# Interface mutations in a nanobody designed against toxin ParE1/3/4

The target was toxin ParE1/3/4 from Rhodobacterales.

Target sequence: MRLRPRARADLLAIRDWGTERWGEDRAKEFLEGLIEAIERLEAHPEMGRPREAFGAGLRSIRHRGYVIFYEIDGGRPVIVAVIHERRNLAALQFGDALESE

Starting nanobody, numbered sequentially along the chain: QVQLQESGGGLVQPGGSLRLSCAASGFTSSDNPMRWYRQAPGEEREFVAFIIQIVDLTNYADSVKGRFTISRDNGKNTLYLQMNSLKPEDTAVYFCVARQPGGRYSWGQGTQVTVSS

Structure prediction before any mutation:
């Protein structure tokens, strides 16, 4: 799977936060579910909703209170960010800072 | 594209140990989850173990927890399954599994593990 540096950092932060709040076993189970959702996206890149308001070409899917933002490049998903759905997402609209190249 | 070849299976007594290897070609990223599955005669394939190294995540079927350890050589194309305290119930063909670019699963041909007294 293809992860932008922000998405990689988001997954590590979710692991660390979940470990502190729920303990290691529950955090591992939750993170495995996020990874499986991303894997389904590899099989069906168009399954997510268009999210043009957050950036040109962005799409998203939801998994257990998180929004997985991605773009399609060469017919394959590239995961841009993984953000808790209650977070203020307006910061994601300040430009290309969320797309690390 | 992605090709998988298992090795290290064999005949072993109960309580013994084996180490399975899976040589992969066609991808090099530690960002890709990899899995072991097994299939006993007349049964469906069952999950054994899961690894994704970038987030230090491993998980196991309840039946093998504490006895089996999945690992992956960092940046190399080799997946391992260390199997300790083997039981007759562990007898199966063991498969490694990875996802290809474009989302299809790739399965190895399998390696036979036989645990008999």
């Amino acid at each position: 799977m293809r992860l932008r540096p922000r998405a990689r950092a988001d997954l590590l932060a979710i692991r660390d936060w979940g470990t502190e709040r729920w303990g290691e076993d529950r955090a591992k189970e939750f993170l495995e579910g996020l990874i499986e959702a991303i894997e389904r996206l590899e099989a069906h890149p168009e399954m997510g909703r268009p999210r043009e308001a957050f950036g040109a070409g962005l799409r998203s899917i939801r998994h257990r209170g998180y929004v997985i933002f991605y773009e399609i490049d060469g017919g394959r998903p590239v995961i841009v960010a993984v953000i808790h759905e209650r977070r203020n997402l307006a910061a994601l609209q300040f430009g290309d800072a969320l797309e690390s190249e | 594209q992605v090709q998988l070849q298992e090795s290290g299976g064999g005949l072993v007594q109960p309580g013994g140990s084996l180490r399975l290897s899976c040589a992969a070609s066609g991808f090099t990223s530690s960002d890709n989850p990899m899995r072991w599955y097994r299939q006993a005669p007349g049964e469906e394939r069952e999950f054994v173990a899961f690894i994704i190294q970038i987030v230090d995540l491993t998980n196991y079927a309840d039946s093998v927890k504490g006895r089996f350890t999945i690992s992956r050589d960092n940046g190399k194309n080799t997946l391992y399954l260390q199997m300790n305290s083997l039981k007759p119930e562990d007898t199966a063909v063991y498969f490694c599994v990875a996802r290809q670019p474009g989302g299809r699963y790739s399965w190895g041909q399998g390696t036979q593990v036989t645990v008999s007294s």

All structures and outcomes described here were predicted by computation, and none was measured experimentally.

## p.Ile52Phe

The p.Ile52Phe variant showed far better predicted binding than the starting design. In CDR2, isoleucine had touched only target Ile35, whereas phenylalanine also reached Met1 and Leu3. The larger ring probably covered this hydrophobic patch more fully. The variant became the working design.

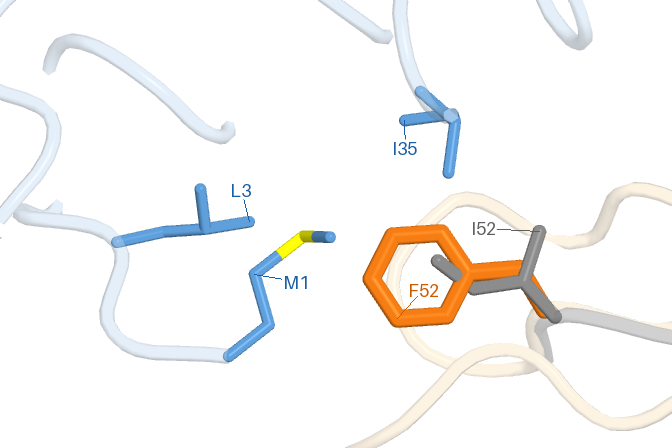
The p.Ile52Phe site, with the old side chain in gray, the new one in orange, and target Met1, Leu3 and Ile35 in blue. In every panel, a dashed line is a polar contact in that particular model; the text goes by what most predictions agree on, which may be fewer bonds.

## p.Phe52Arg/p.Gly103Ser

With p.Phe52Arg/p.Gly103Ser, affinity was predicted to fall sharply below that of the working design. Binder Phe52 had covered the hydrophobic patch, while Gly103 in CDR3 had grazed target Glu42 and Ala43. The variant could not be placed reliably, so the cost of burying a charge at position 52 remained only a plausible explanation.

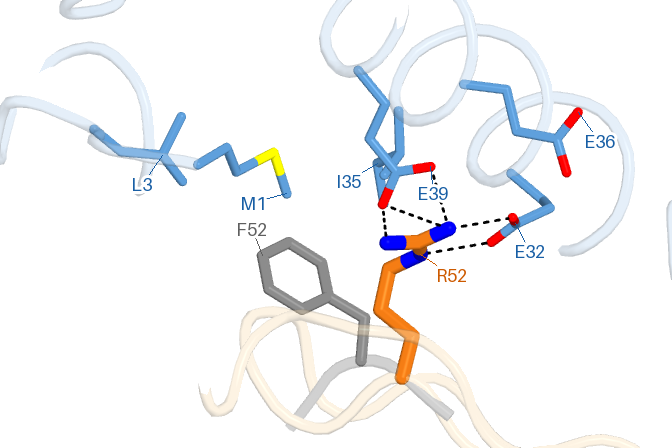
The p.Phe52Arg site with target Met1, Leu3, Ile35 and nearby glutamates.

## p.Val55Ile/p.Tyr105Leu

The modelled grip on the target tightened with p.Val55Ile/p.Tyr105Leu. Residue 55 in CDR2 kept its backbone hydrogen bond to target Arg15 and its contact with Leu11, and exchanged Leu31 for Leu12 and Ile35. Residue 105 in CDR3 lost a marginal contact with target Glu39.

Binder Arg99 gained a salt bridge to target Glu39, while binder Asp56 lost one to target Arg15. Fuller nonpolar packing may have helped, although neither mutation was tested alone. Both were carried forward.

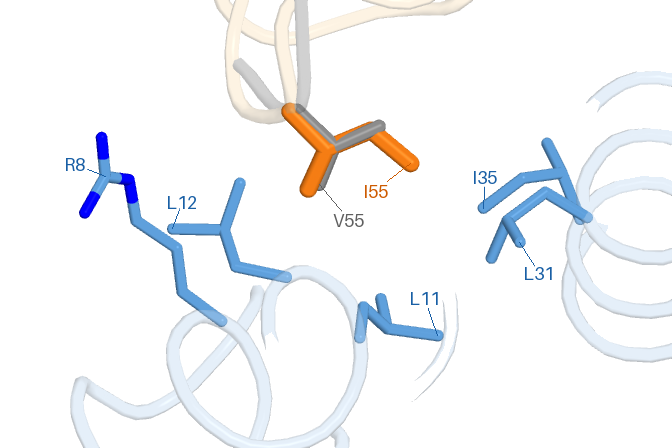
The p.Val55Ile site with target Arg8, Leu11, Leu12, Leu31 and Ile35.

## p.Leu57Tyr/p.Gln100Asn

The p.Leu57Tyr/p.Gln100Asn variant showed much poorer computed binding. Tyrosine in CDR2 retained leucine's contacts with target Lys28 and Leu31 and added hydrogen bonds to Glu32 and the Lys28 backbone. Residue 100 in CDR3 remained peripheral. However, binder Thr58 and Gly102 lost backbone hydrogen bonds to target Lys28 and Glu42, respectively, suggesting that the bulky ring was accommodated at the expense of other contacts.

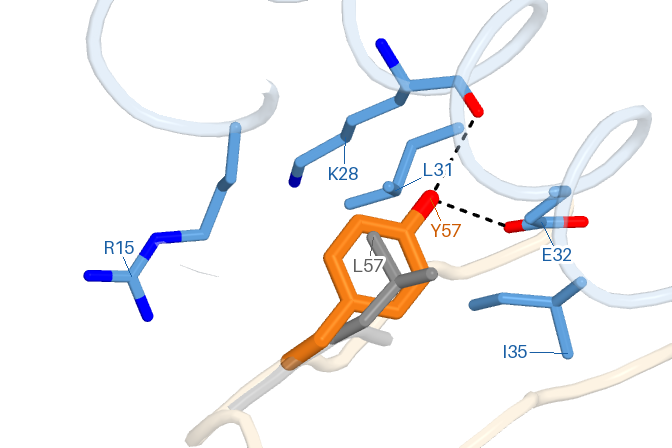
The p.Leu57Tyr site with target Lys28, Leu31 and Glu32.

## p.Phe52Leu/p.Asn59Asp

With p.Phe52Leu/p.Asn59Asp, expected affinity decreased greatly. Leucine still touched target Met1 and Ile35 but no longer reached Leu3. In the same loop, Asn59 had hydrogen-bonded to target Glu32, and aspartate instead set a negative charge beside that carboxylate. Both reduced packing and repulsion probably contributed.

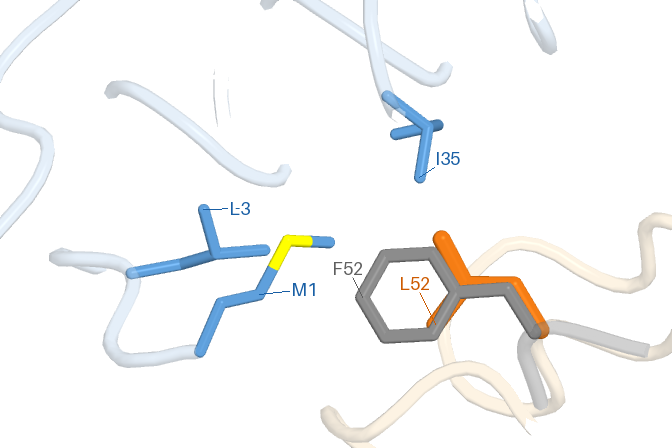
The p.Phe52Leu site with target Met1, Leu3 and Ile35.

## p.Asp31Asn/p.Ile55Ala

The predicted grip of the p.Asp31Asn/p.Ile55Ala variant loosened markedly. Alanine preserved the backbone hydrogen bond to target Arg15 but gave up the packing against Leu11, Leu12 and Ile35. Residue 31 in CDR1 lost its backbone hydrogen bond to target Met1. The nanobody also shifted on the target, consistent with the removal of a hydrophobic anchor.

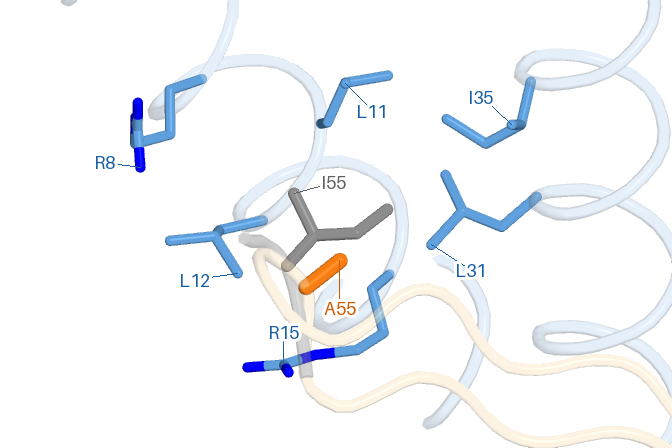
The p.Ile55Ala site with target Leu11, Leu12, Arg15 and Ile35.

## p.Pro33Leu/p.Arg99Leu

The p.Pro33Leu/p.Arg99Leu variant showed far poorer predicted binding. Pro33 in CDR1 had rested against target Met1, Ile35 and Glu39, and leucine lost Met1. In CDR3, Leu99 touched target Glu39 and Glu42 but could not replace arginine's salt bridge. The two effects could not be separated in this variant.

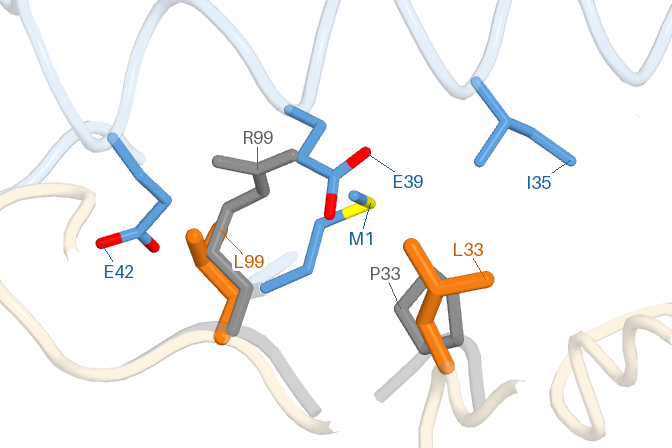
The p.Pro33Leu/p.Arg99Leu sites with target Met1, Ile35, Glu39 and Glu42.

## p.Arg35His/p.Gly103Lys

With p.Arg35His/p.Gly103Lys, computed affinity dropped steeply. Binder Arg35 in CDR1 had formed a salt bridge with target Glu39, whereas binder Gly103 had made little contact. A shorter, mostly neutral histidine would be unlikely to sustain that bridge, but no dependable model of the complex emerged to support this explanation.

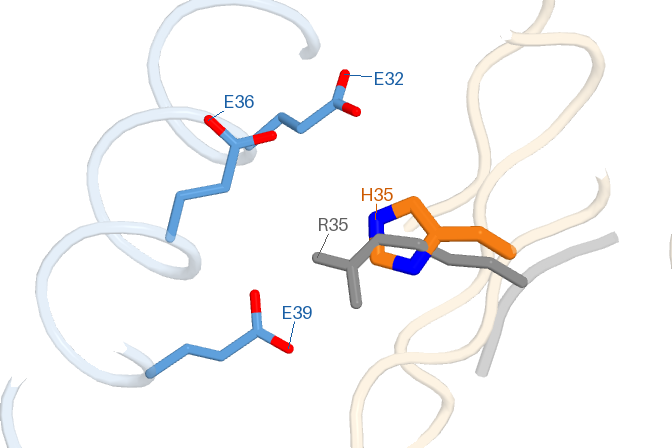
The p.Arg35His site with target Glu32, Glu36 and Glu39.

## p.Leu57Val/p.Thr58Val

The modelled grip of the p.Leu57Val/p.Thr58Val variant neither tightened nor loosened appreciably. Binder Val57 kept leucine's contacts with target Lys28 and Leu31. Its CDR2 neighbour at position 58 lost a backbone hydrogen bond to target Lys28, but binder Asn59 gained a bond to that residue, perhaps in compensation. Neither mutation was retained.

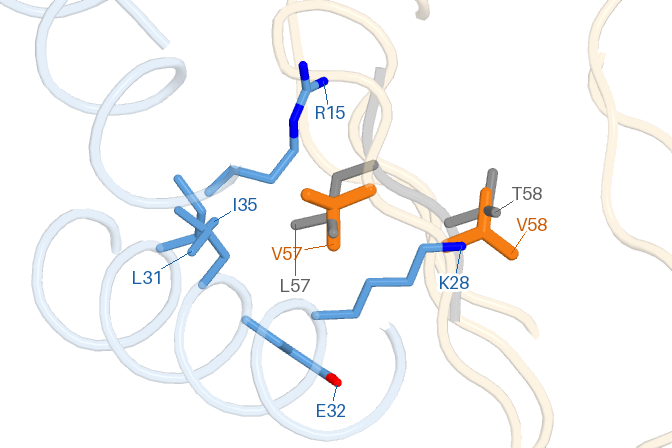
The p.Leu57Val/p.Thr58Val sites with target Lys28, Leu31 and Glu32.

## p.Phe50Lys

The p.Phe50Lys variant showed much weaker predicted binding. Phe50 in CDR2 had lain against target Glu32 and Ile35. Lysine formed a salt bridge with that glutamate but lost the packing, and binder Pro33 and Phe52 lost contact with target Ile35 and Leu3, respectively. An added charge pair apparently could not make up for the disrupted hydrophobic cluster.

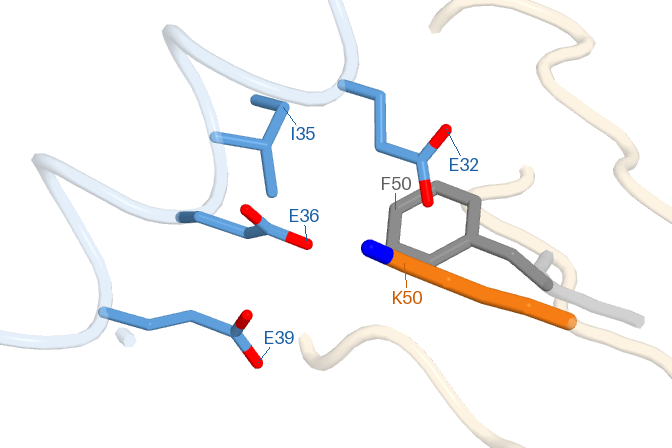
The p.Phe50Lys site with target Glu32, Ile35, Glu36 and Glu39.

## p.Asn32Leu/p.Phe50Val

With p.Asn32Leu/p.Phe50Val, affinity was predicted to decrease. In CDR1, leucine replaced asparagine's hydrogen bond to the target Met1 backbone with a packing contact. The small valine at position 50 reached target Glu32 but not Ile35, and binder Arg99 lost its salt bridge. Any of these losses could have contributed.

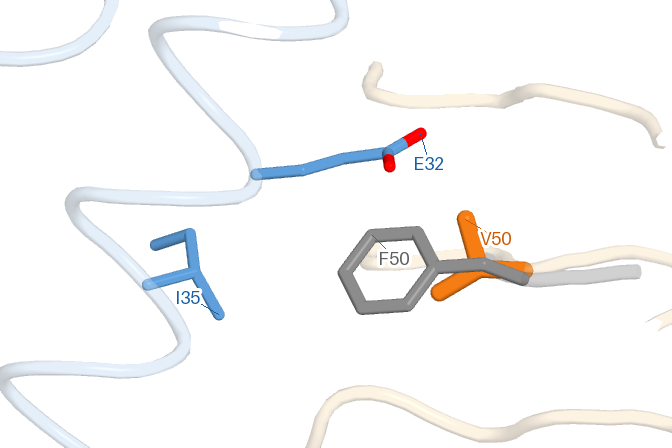
The p.Phe50Val site with target Glu32 and Ile35.

## p.Phe50Tyr

The computed grip loosened with p.Phe50Tyr. The ring stayed against target Glu32 but, like lysine and valine, lost Ile35. The added hydroxyl may have displaced it from the nonpolar surface, so aromatic character alone appeared insufficient.

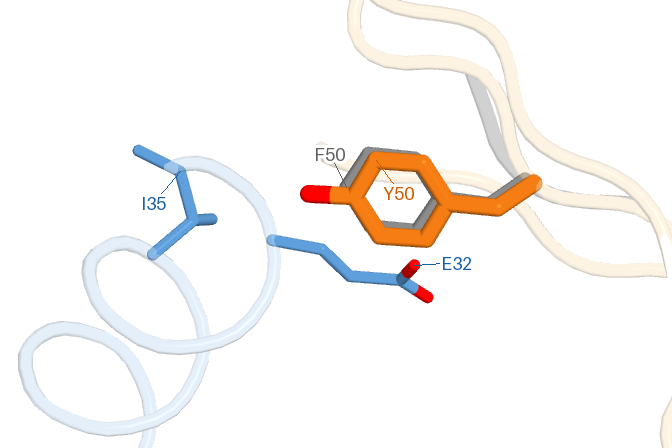
The p.Phe50Tyr site with target Glu32 and Ile35.

## p.Asp56Ile/p.Arg99Tyr

The p.Asp56Ile/p.Arg99Tyr variant showed essentially unchanged predicted binding. Residue 56 in CDR2 went from brushing target Arg15 to hydrogen-bonding it through the backbone. Binder Tyr99 packed against target Glu39 without a salt bridge, suggesting that this bridge was dispensable or its loss was offset. The working design stayed as it was.

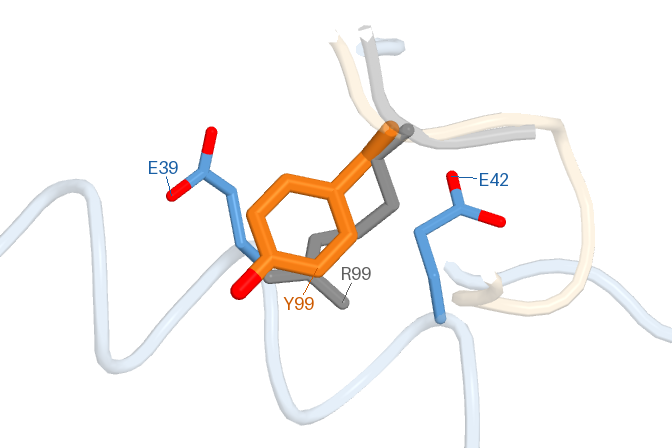
The p.Arg99Tyr site with target Glu39 and Glu42.

## p.Phe52Asn/p.Ile55Tyr

With p.Phe52Asn/p.Ile55Tyr, expected affinity fell substantially. The original residues had together covered target Met1, Leu3, Leu11, Leu12 and Ile35. Asparagine was perhaps too small and polar, and tyrosine too bulky, but the complex was too uncertain for new contacts to be assigned.

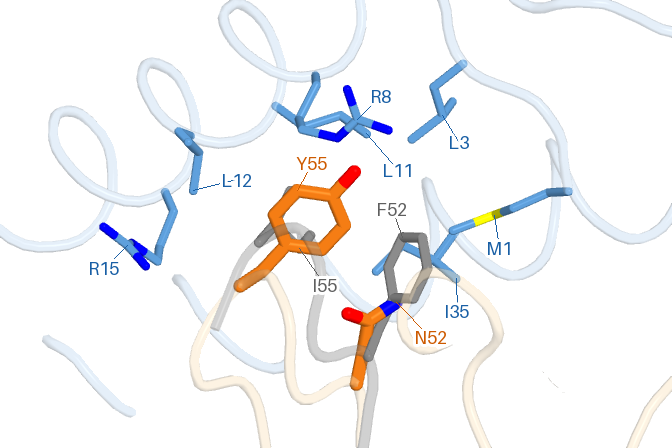
The p.Phe52Asn/p.Ile55Tyr sites with target Met1, Leu3, Leu11, Leu12 and Ile35.

## p.Ile55Lys/p.Pro101Ser

The predicted grip of the p.Ile55Lys/p.Pro101Ser variant loosened greatly. Lysine packed only against target Leu12 and lost the backbone hydrogen bond to Arg15. Its positive charge probably suited this arginine-flanked nonpolar surface poorly. In CDR3, serine merely skimmed target Arg76, against which proline had packed, which may have added to the loss.

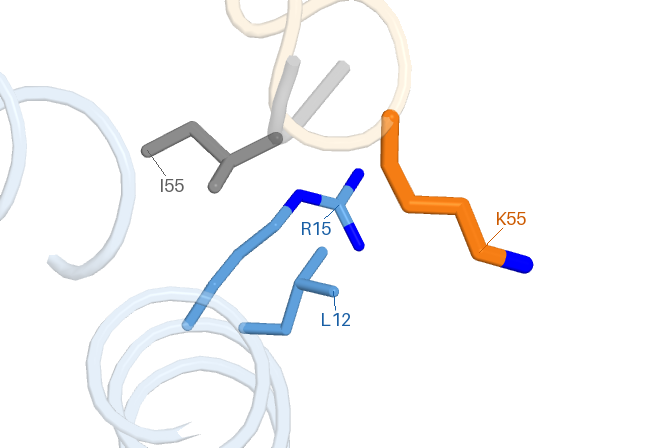
The p.Ile55Lys site with target Leu12 and Arg15, the old binder superposed on the new pose.

## p.Pro33Ile

The p.Pro33Ile variant showed far poorer modelled binding. Isoleucine touched the same target residues as proline, Met1, Ile35 and Glu39, so its own contacts did not explain the result. However, binder Asp31 and Asn32 both lost hydrogen bonds to the target Met1 backbone. Proline's rigid ring may have held CDR1 in the shape those bonds required.

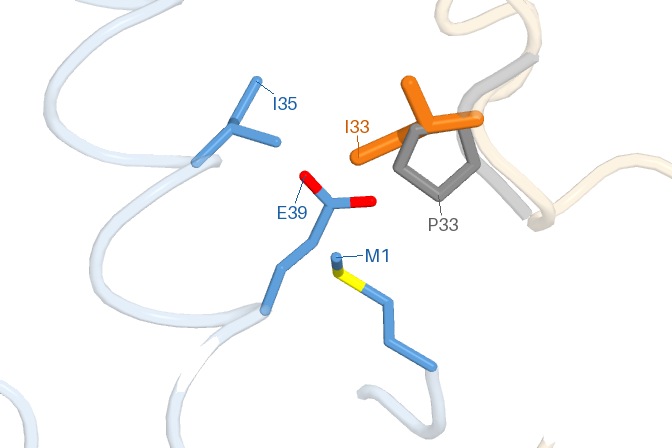
The p.Pro33Ile site with target Met1, Ile35 and Glu39.

## p.Ile54Pro/p.Leu57Ile

With p.Ile54Pro/p.Leu57Ile, affinity was predicted to increase. In CDR2, Pro54 kept the backbone hydrogen bond to target Arg8 but no longer packed against it. Binder Ile57 retained target Leu31 and exchanged Lys28 for Arg15, while binder Ile55 lost target Ile35. These contacts did not readily explain the gain, although proline and a β-branched residue may have stiffened the loop favorably. Both mutations were kept.

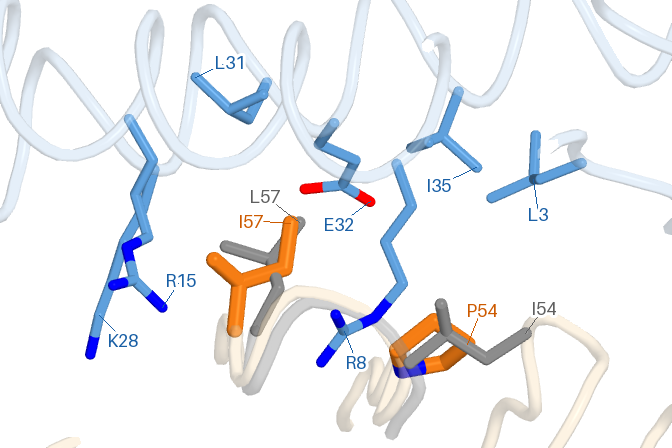
The p.Ile54Pro/p.Leu57Ile sites with target Arg8, Arg15, Lys28 and Leu31.

## Final design

The best design carried p.Ile52Phe/p.Ile54Pro/p.Val55Ile/p.Leu57Ile/p.Tyr105Leu. It was predicted to bind far better than the starting nanobody, and its interface was modelled with confidence.

Final sequence: QVQLQESGGGLVQPGGSLRLSCAASGFTSSDNPMRWYRQAPGEEREFVAFIFQPIDITNYADSVKGRFTISRDNGKNTLYLQMNSLKPEDTAVYFCVARQPGGRLSWGQGTQVTVSS

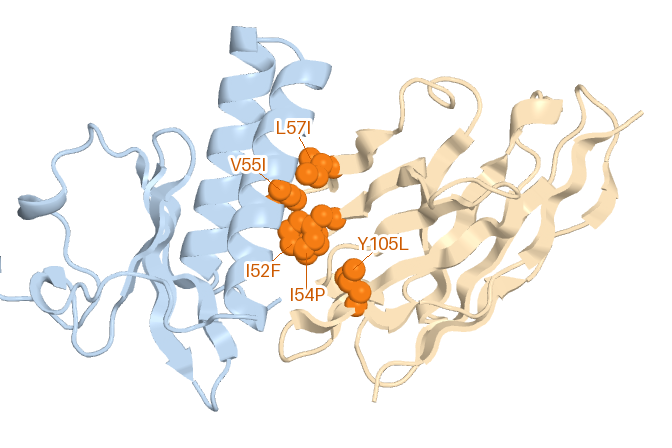
The final complex, with the target in pale blue, the binder in pale orange, and side chains that differ from the start as orange spheres.

## What the predictions favored

The predictions favored close nonpolar packing around target Met1, Leu3 and Ile35. Single mutations supported phenylalanine at binder positions 50 and 52 and proline at 33. Paired mutations pointed, less directly, to medium-sized aliphatic residues at 55 and 57, facing target Leu11, Leu12 and Leu31. Isoleucine occupied both in the best design, alongside proline at 54.

Polar contacts surrounded this core. Binder Arg35 paired with target Glu39, binder Asn59 bonded to target Glu32, and binder Asn32 bonded to the target Met1 backbone. Variants replacing them fared worse, though each carried a second mutation. Binder positions 56, 58 and 99 appeared more tolerant.

The predictions disfavored replacing binder Pro33 or Phe50, even with tyrosine at the latter. They also disfavored variants with smaller or polar residues at 52, a very small, charged or aromatic residue at 55, tyrosine at 57, or an acid at 59 beside target Glu32.